# Side-chain swaps in an antibody Fv designed against yeast glutaredoxin-5

The starting design was an antibody Fv modelled against a largely helical face of the glutaredoxin domain of mitochondrial monothiol glutaredoxin-5 from Saccharomyces cerevisiae. Every structure and effect on binding described here was computed, not measured.

Target sequence: RKAIEDAIESAPVVLFMKGTPEFPKCGFSRATIGLLGNQGVDPAKFAAYNVLEDPELREGIKEFSEWPTIPQLYVNKEFIGGCDVITSMARSGELADLLEEAQALV

Starting design: VH: QVQLVQSGAEVKKPGSSVKVSCKASGGSIRLGSLSWVRQAPGQGLEYLGYIYPAIGFARYNQKFKGRVTITADKSTSTAYMELSSLRSEDTAVYYCARNGDYDREYGDFSYWGQGTMVTVSS VL: DVVMTQSPLSLPVTLGQPASISCRSSQSVVNVNGNTWLYWFQQRPGQSPRRLIYKVSNRSSGVPDRFSGSGSGTDFTLKISRVEAEDVGVYYCMQRRRSNRTFGQGTKLEIK

Predicted structure:
């Protein structure tokens, strides 16, 4: 739990995903990375955590967020959702607003 | 077709709280956002805040931060707006509104509820 | 804290004539991705508001093509090419930048 809190605080934008941004290991994680890239997220403001390397983290983050799936996105320490909610926010323009408020865009 | 049906009119005393409900049918509030807007008699529209019901994420107009709480119950497709420490200036019609279908109409306020009159009587 | 200023606030119009409503923002409402989330709403007497226009110029489903929106930056316009009796009501512009939304004061359109 403290490790999850430290991870969420490690950058303005934090993604818990399967794989890495360079090599995502599931379609939902790949789609989410693509959405963040299309929004123009500054790499210096972004941290990704590969839950496949840490089974305790994978299950712990689901309990922490009360959200059953991976990926999970946090912006300014607030849980923003998984791939489907993130997609909805991107299409509505609200994700861009949140990322700008977090000063996380290039 | 999405319908938003709100709870009935309320008369409240100053200092009390009101909780207005907004039930969605014919569509879902699960993935999109739902907003609350009010209109005092003879006045314009004023934004209160929104919620993404799927995750409980809410944001508020700074003017009302601390007095307004927006929540949702996914199992009943119902959103709630609670306004505390009521004053006579809070007398207004309160509307809920939500985003349209993500593939056809984007942006806020695509569908509106019928409005709920809240009267704060001193 | 974007203030939206509409003009005129009262707009008497003869049936069949054009109408034009101006909306000006106190600062640019173009977001970082170049999108302008600028809306127009119609509120007929005794009814809930109805969205007419989203993203400056896109008509919502079911809105007649006599309604059009235009503008950029801080200056936006709603036009009705030929006013009909059913167009009576109050018209509001609204901006969305960041997580806040602010409405103009409203323009009351009346026939005469």
């Amino acid at each position: 739990r403290k490790a999850i809190e430290d991870a969420i605080e490690s950058a303005p934008v934090v993604l818990f995903m399967k794989g890495t941004p360079e090599f995502p290991k599931c379609g939902f994680s790949r789609a989410t990375i693509g959405l963040l890239g299309n929004q123009g997220v500054d790499p210096a403001k972004f941290a990704a955590y590969n839950v496949l390397e840490d089974p305790e983290l994978r299950e712990g983050i689901k309990e922490f967020s009360e959200w059953p799936t991976i990926p999970q996105l946090y912006v300014n320490k607030e849980f923003i959702g998984g791939c489907d909610v993130i997609t909805s926010m991107a299409r509505s323009g609200e994700l861009a607003d949140l990322l700008e408020e977090a000063q996380a865009l290039v | 077709q999405v319908q938003l049906v709100q709870s009935g009119a309320e008369v409240k005393k100053p200092g009390s709280s009101v909780k207005v409900s907004c039930k969605a049918s014919g569509g879902s509030i699960r993935l999109g956002s739902l907003s609350w807007v009010r209109q005092a008699p003879g006045q314009g529209l004023e934004y209160l805040g929104y919620i993404y019901p799927a995750i409980g994420f809410a944001r508020y107009n700074q003017k009302f931060k601390g007095r307004v709480t927006i929540t949702a119950d996914k199992s009943t497709s119902t959103a709630y707006m609670e306004l505390s420490s009521l004053r006579s200036e809070d007398t207004a019609v309160y509307y809920c509104a939500r985003n349209g279908d993500y593939d056809r109409e984007y942006g806020d306020f695509s569908y509106w509820g019928q409005g709920t009159m809240v009267t704060v009587s001193s | 804290d974007v203030v939206m200023t509409q003009s005129p606030l009262s707009l008497p119009v003869t049936l069949g004539q054009p109408a034009s409503i101006s909306c000006r923002s106190s600062q640019s409402v173009v977001n970082v991705n170049g999108n302008t989330w600028l809306y127009w709403f119609q509120q007929r007497p005794g009814q809930s508001p109805r969205r007419l226009i989203y993203k400056v110029s896109n008509r919502s489903s079911g809105v007649p093509d006599r309604f059009s929106g235009s503008g950029s930056g801080t200056d936006f316009t709603l036009k009705i090419s030929r006013v009909e009796a059913e167009d009576v009501g109050v018209y509001y512009c609204m901006q969305r930048r960041r997580s806040n939304r602010t409405f103009g004061q409203g323009t009351k359109l009346e026939i005469k």

Numbering runs sequentially along each chain rather than following an antibody scheme. Binder residues are labelled heavy-chain or light-chain.

In CDR-H2, heavy-chain I55 and F57 covered the target strand from E78 to G81, while heavy-chain Y52 lay against target M89 and hydrogen-bonded to S92 and E94. Heavy-chain R59 and light-chain R96, R97 and R101 formed salt bridges with the target's acidic side chains. From CDR-L1, light-chain V32 and N33 reached target L105 and Q39, respectively. Each mutant was made from the best design so far, called the reference.

1. With heavy-chain Y102Q and light-chain R98Y, the predicted grip on the target was far looser than before. The original tyrosine had rested on target R91, and the arginine's backbone had hydrogen-bonded to target D97. The mutant could not be placed reliably, and neither swap could be blamed alone. Both were dropped.

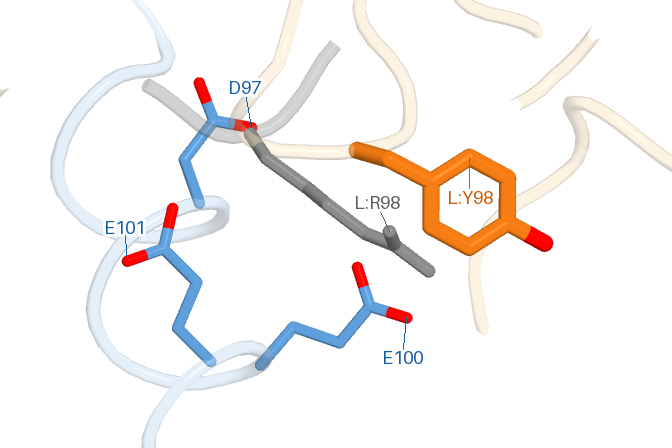
Light-chain R98Y near target D97, E100 and E101, with the old side chain gray, the new one orange and target residues blue. These views use one predicted model apiece and draw its polar contacts as dashes; the text goes by what most predictions agree on, which may be fewer bonds.

2. Carrying heavy-chain D103E, the binder was essentially unchanged in predicted binding. This CDR-H3 aspartate had made no lasting contact, and the longer glutamate only grazed target R91. Neighbouring heavy-chain Y102 shifted toward target D84 and S88, while heavy-chain R59 lost its salt bridge to target E101. Gains and losses may have cancelled, and the reference stood.

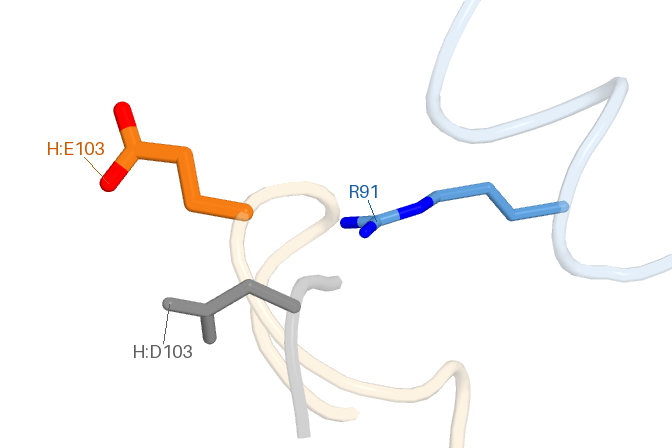
Heavy-chain D103E beside target R91, with the old binder overlaid on the new pose.

3. Heavy-chain D101E and Y106P together moved predicted binding slightly upward. Within CDR-H3, the glutamate brushed target S88, where the aspartate had lacked a steady partner, and the proline kept only a trace of the tyrosine's packing on target R91. Heavy-chain Y102 also came off that arginine. These contacts did not explain the small gain, but both swaps entered the reference.

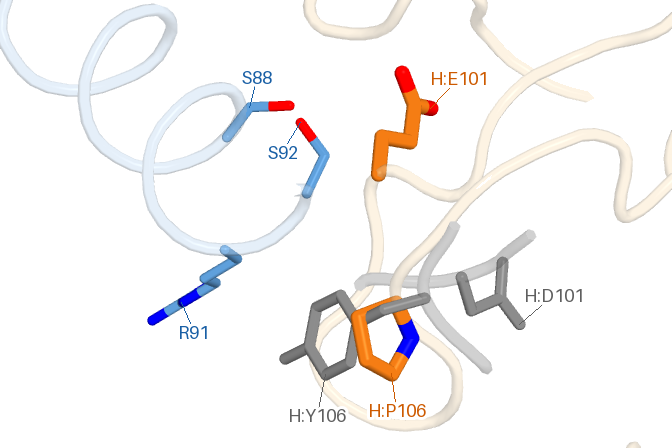
Heavy-chain Y106P and D101E with target S88, R91 and S92.

4. Once light-chain R96S was introduced, the modelled interaction weakened sharply. This CDR-L3 arginine had hydrogen-bonded to the backbone of target S92 and G93 and formed salt bridges with E94 and D97. No dependable pose emerged with serine, which is uncharged and was probably too short to reach those partners. The arginine stayed.

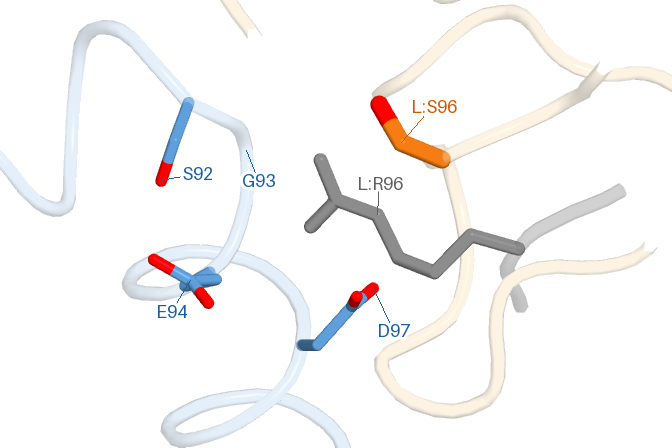
Light-chain R96S with target S92, G93, E94 and D97.

5. The computed effect of heavy-chain L31M with light-chain R97N was strongly detrimental. In CDR-H1, methionine preserved leucine's packing on target D84 and its backbone hydrogen bond to S88. The asparagine skimmed target D97 and E100, replacing an arginine that had no steady contact in this reference. The contacts left so large a loss unexplained, and the pair was discarded.

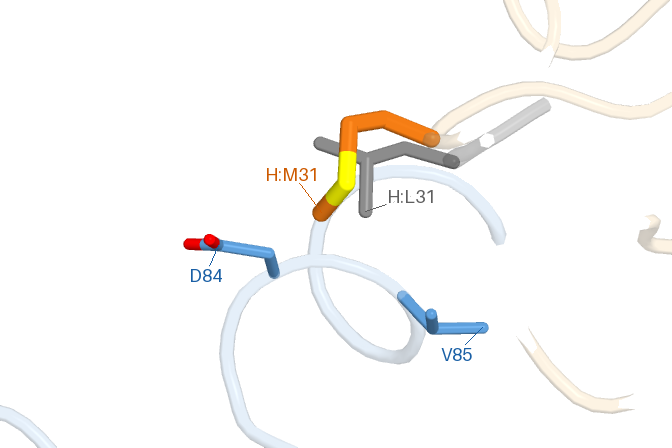
Heavy-chain L31M beside target D84 and V85.

6. In the mutant with heavy-chain E101L and light-chain R101D, predicted recognition of the target was far poorer than in the reference. The glutamate had scarcely reached target S88, but the arginine had paired with target E94. An aspartate there could have turned attraction into repulsion, although the pose was uncertain and the swaps were not tested separately. Neither was kept.

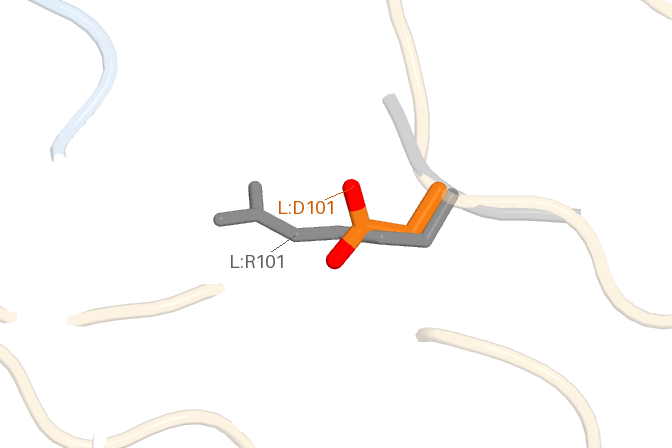
Light-chain R101D, with the old binder overlaid on the new pose.

7. The light-chain V32A mutant's predicted grip was about as tight as before. Alanine still met target E100 but no longer reached L105 as valine had. New packing by light-chain N33 on target Q39 and heavy-chain Y102 on target R91 may have compensated. The reference retained valine.

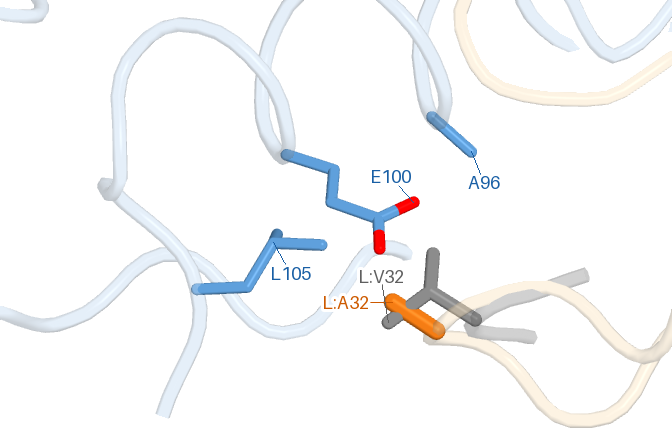
Light-chain V32A with target A96, E100 and L105.

8. Carrying heavy-chain P106A and light-chain R96K, the binder was greatly improved in predicted binding. Alanine, like proline, only grazed target R91. Lysine kept the hydrogen bond to the target S92 backbone but gave up arginine's salt bridges and G93 contacts, while the light-chain R98 backbone regained its bond to target D97. Lysine may have fitted better, or removing proline may have relaxed CDR-H3. Neither swap could be credited alone, and both were carried forward.

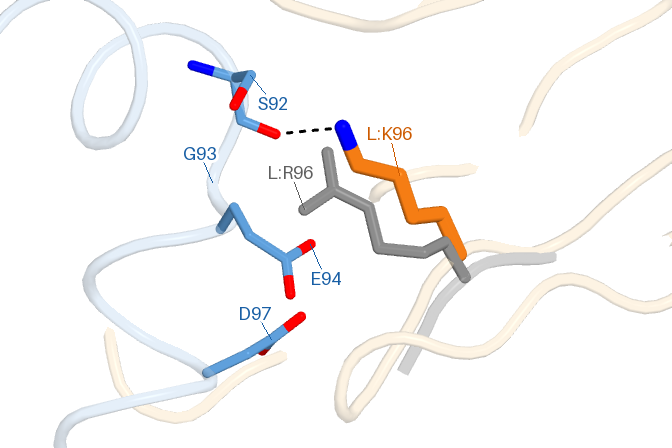
Light-chain R96K with target S92, G93, E94 and D97.

9. Heavy-chain R30S with light-chain R98L moved predicted binding in no clear direction. The arginines' salt bridges, to target D84 and E100 respectively, disappeared. Serine found no steady partner, but leucine kept the backbone hydrogen bond to target D97 and lay against D97, E100 and E101. That packing may have offset the lost charge pairs. The reference was unchanged.

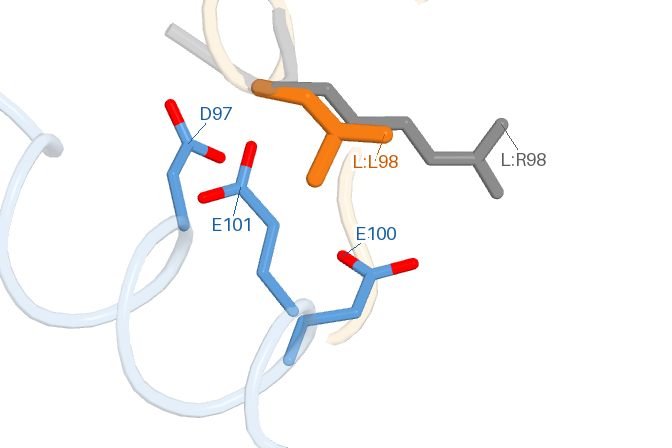
Light-chain R98L with target D97, E100 and E101.

10. Once heavy-chain L31I was introduced, the modelled interaction persisted at about the same strength. Isoleucine still leaned on target D84 but lost the backbone hydrogen bond to S88, while heavy-chain F57 picked up target M89. A nonpolar side chain of equal size apparently served about as well, and leucine stayed.

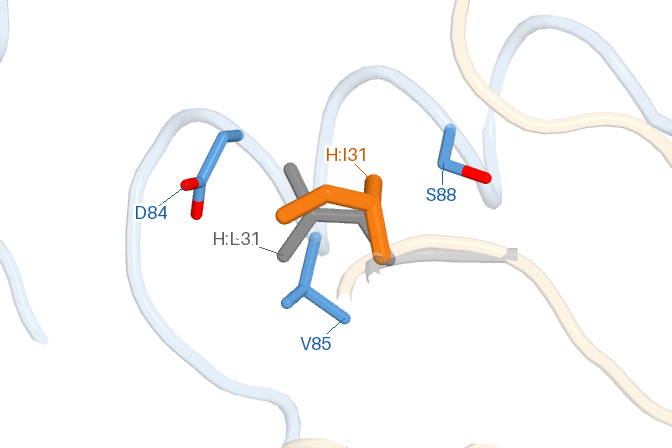
Heavy-chain L31I with target D84, V85 and S88.

11. The predicted effect of heavy-chain L31T with light-chain N33Y was detrimental. Threonine kept leucine's contacts. Tyrosine preserved asparagine's hydrogen bond to target Q39, bonded to its backbone too, and packed against Q39 and A96, while light-chain V32 lost target L105. The ring may have displaced its neighbour, or threonine may have been too polar. Neither swap was adopted.

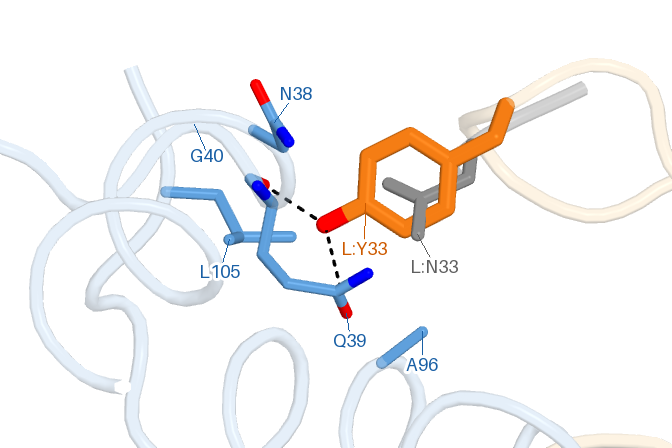
Light-chain N33Y near target Q39, A96 and L105.

12. With heavy-chain Y52D and A54M, computed recognition of the target was far poorer than in the reference. The tyrosine had packed against target M89 and E94 and hydrogen-bonded to S92, and the alanine had sat against target W67. No trustworthy pose was found. Aspartate may have been repelled by target E94, or methionine may have crowded the tryptophan. Both were dropped.

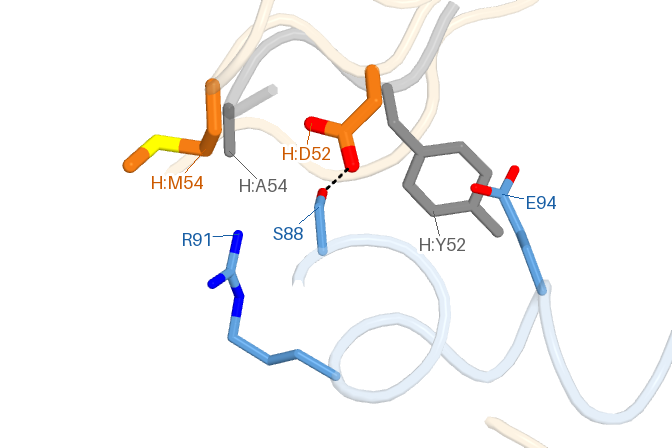
Heavy-chain Y52D and A54M with target S88, R91 and E94, the old binder overlaid on the new pose.

13. With light-chain V32S and R98G, the predicted grip was looser than before. Serine held on to target E100 but lost valine's packing on A96 and L105. Glycine kept the backbone bond to target D97 but had no side chain to replace the E100 salt bridge. Trimming both positions probably left this patch poorly covered, and the reference stood.

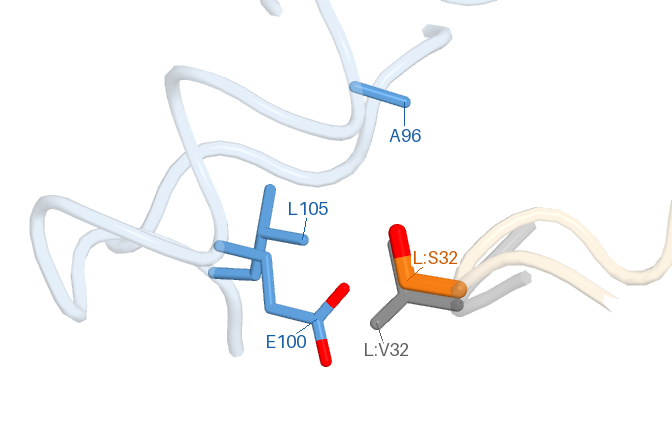
Light-chain V32S with target A96, E100 and L105.

14. Carrying heavy-chain Y52L, the binder was severely impaired in predicted binding. It could not be positioned with confidence, and this time the loss traced to a single swap. Leucine adds no charge, so the likely cause was the missing ring against target M89 and E94, the missing hydrogen bond to S92, or both. Tyrosine stayed.

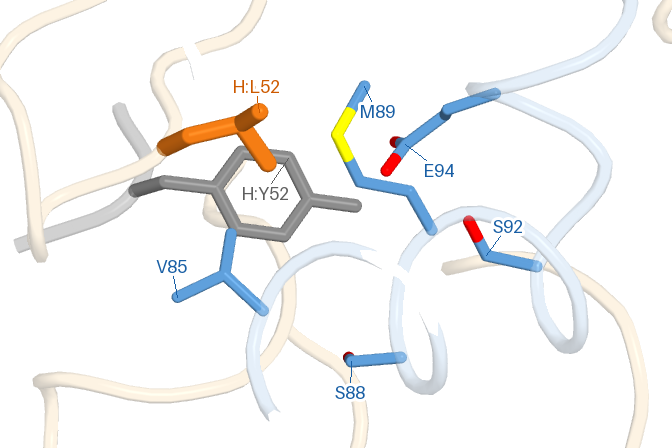
Heavy-chain Y52L near target M89, S92 and E94.

15. Heavy-chain R30Y nudged predicted binding slightly upward. The CDR-H1 arginine's salt bridge to target D84 vanished, and tyrosine made no lasting contact of its own. Elsewhere, heavy-chain I55 settled against target G81, so the benefit may have been indirect. This mutant became the reference.

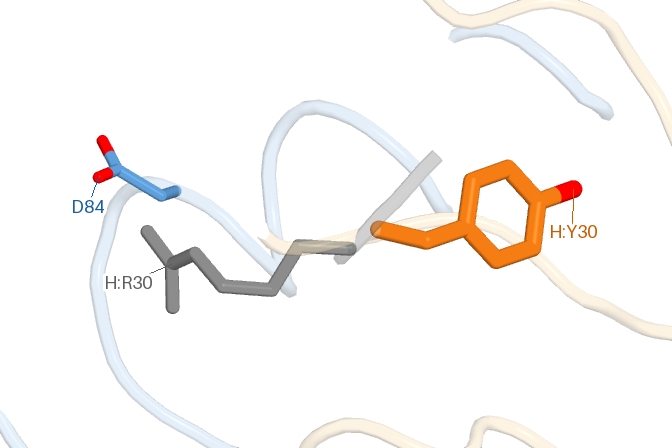
Heavy-chain R30Y with target D84.

16. Once light-chain S99Y was introduced, the modelled interaction weakened. Serine had bonded to target D97 through its own backbone. Tyrosine hydrogen-bonded to target E101 and the D97 backbone, and packed against both residues and L98. However, light-chain V32 lost target A96 and E100, and heavy-chain I55 lost target G81. Making room for the ring seemed to cost more than it returned, and serine stayed.

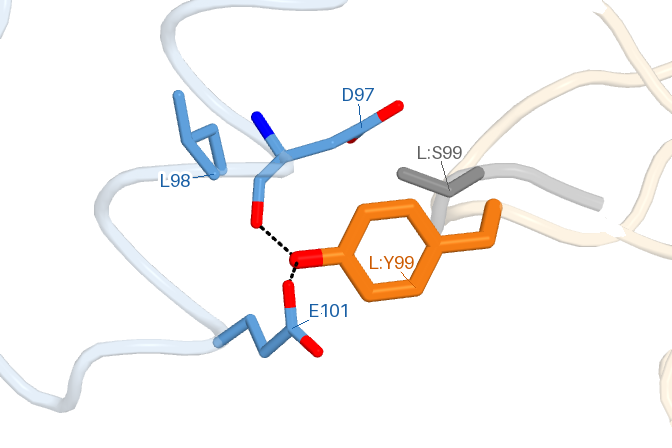
Light-chain S99Y with target D97, L98 and E101.

17. The effect of light-chain V32N on predicted binding was unfavorable. Asparagine still lay against target E100 and L105 and added a hydrogen bond to E100, but it lost A96, and light-chain N33 lost its bond to target Q39. A polar amide probably suited this partly nonpolar patch less well than valine or alanine. The swap was dropped.

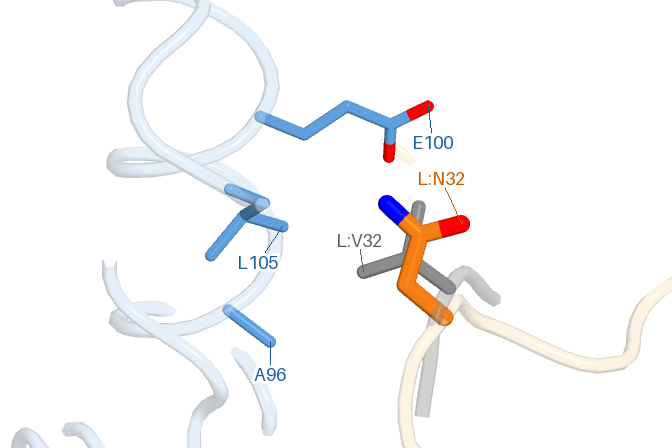
Light-chain V32N with target A96, E100 and L105.

18. In the mutant with heavy-chain F57R and light-chain T36I, predicted recognition was far poorer than in the reference. The phenylalanine had covered target E78, I80 and L98, whereas the CDR-L1 threonine had made no steady contact. Placing a charge against the nonpolar I80 and L98 was the likelier problem, but the paired swaps and an unreliable pose left that unproven. Neither was kept.

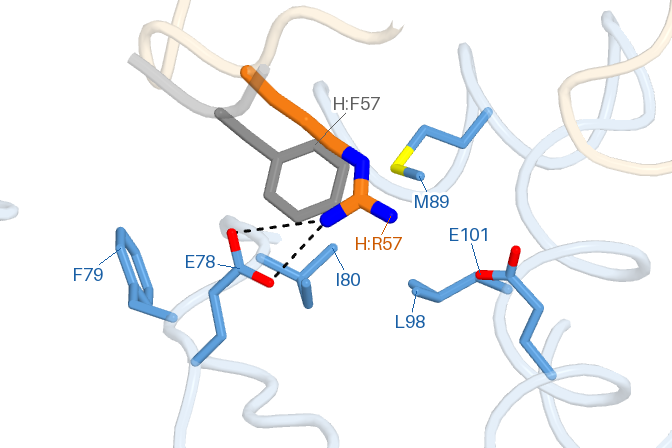
Heavy-chain F57R near target E78, I80 and L98.

The best design overall was mutant 15, which carried heavy-chain R30Y, D101E and Y106A (by way of proline) and light-chain R96K. It was predicted to bind far better than the starting design, with a confidently modelled interface.

Final design: VH: QVQLVQSGAEVKKPGSSVKVSCKASGGSIYLGSLSWVRQAPGQGLEYLGYIYPAIGFARYNQKFKGRVTITADKSTSTAYMELSSLRSEDTAVYYCARNGEYDREAGDFSYWGQGTMVTVSS VL: DVVMTQSPLSLPVTLGQPASISCRSSQSVVNVNGNTWLYWFQQRPGQSPRRLIYKVSNRSSGVPDRFSGSGSGTDFTLKISRVEAEDVGVYYCMQKRRSNRTFGQGTKLEIK

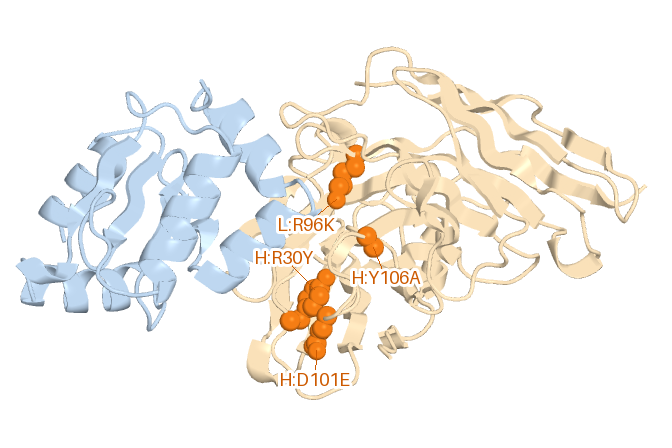
The whole final complex, with the target pale blue, the binder pale orange and side chains that differ from the start as orange spheres.

Taken together, the predictions favored an aromatic and nonpolar CDR-H2 over target W67, I80, M89 and L98. The clearest case was tyrosine at heavy-chain 52, which leucine could not replace. Support for heavy-chain A54 and F57 came from paired swaps, and for heavy-chain I55 from contacts alone.

Near target S92 and E94, the models favored long, positive side chains: lysine or arginine at light-chain 96, reaching the target backbone, and probably arginine at light-chain 101. They also favored a small nonpolar residue at light-chain 32 and serine over tyrosine at light-chain 99, and accepted leucine or isoleucine at heavy-chain 31. The salt bridges from heavy-chain 30 and light-chain 98 appeared dispensable.

The predictions argued against shortening light-chain 96 to serine and, less certainly, against acidic residues facing target E94 or polar and charged groups on the nonpolar patches. Extra local contacts were no guarantee of better predicted binding, especially when a bulky side chain gained them while packing was lost elsewhere.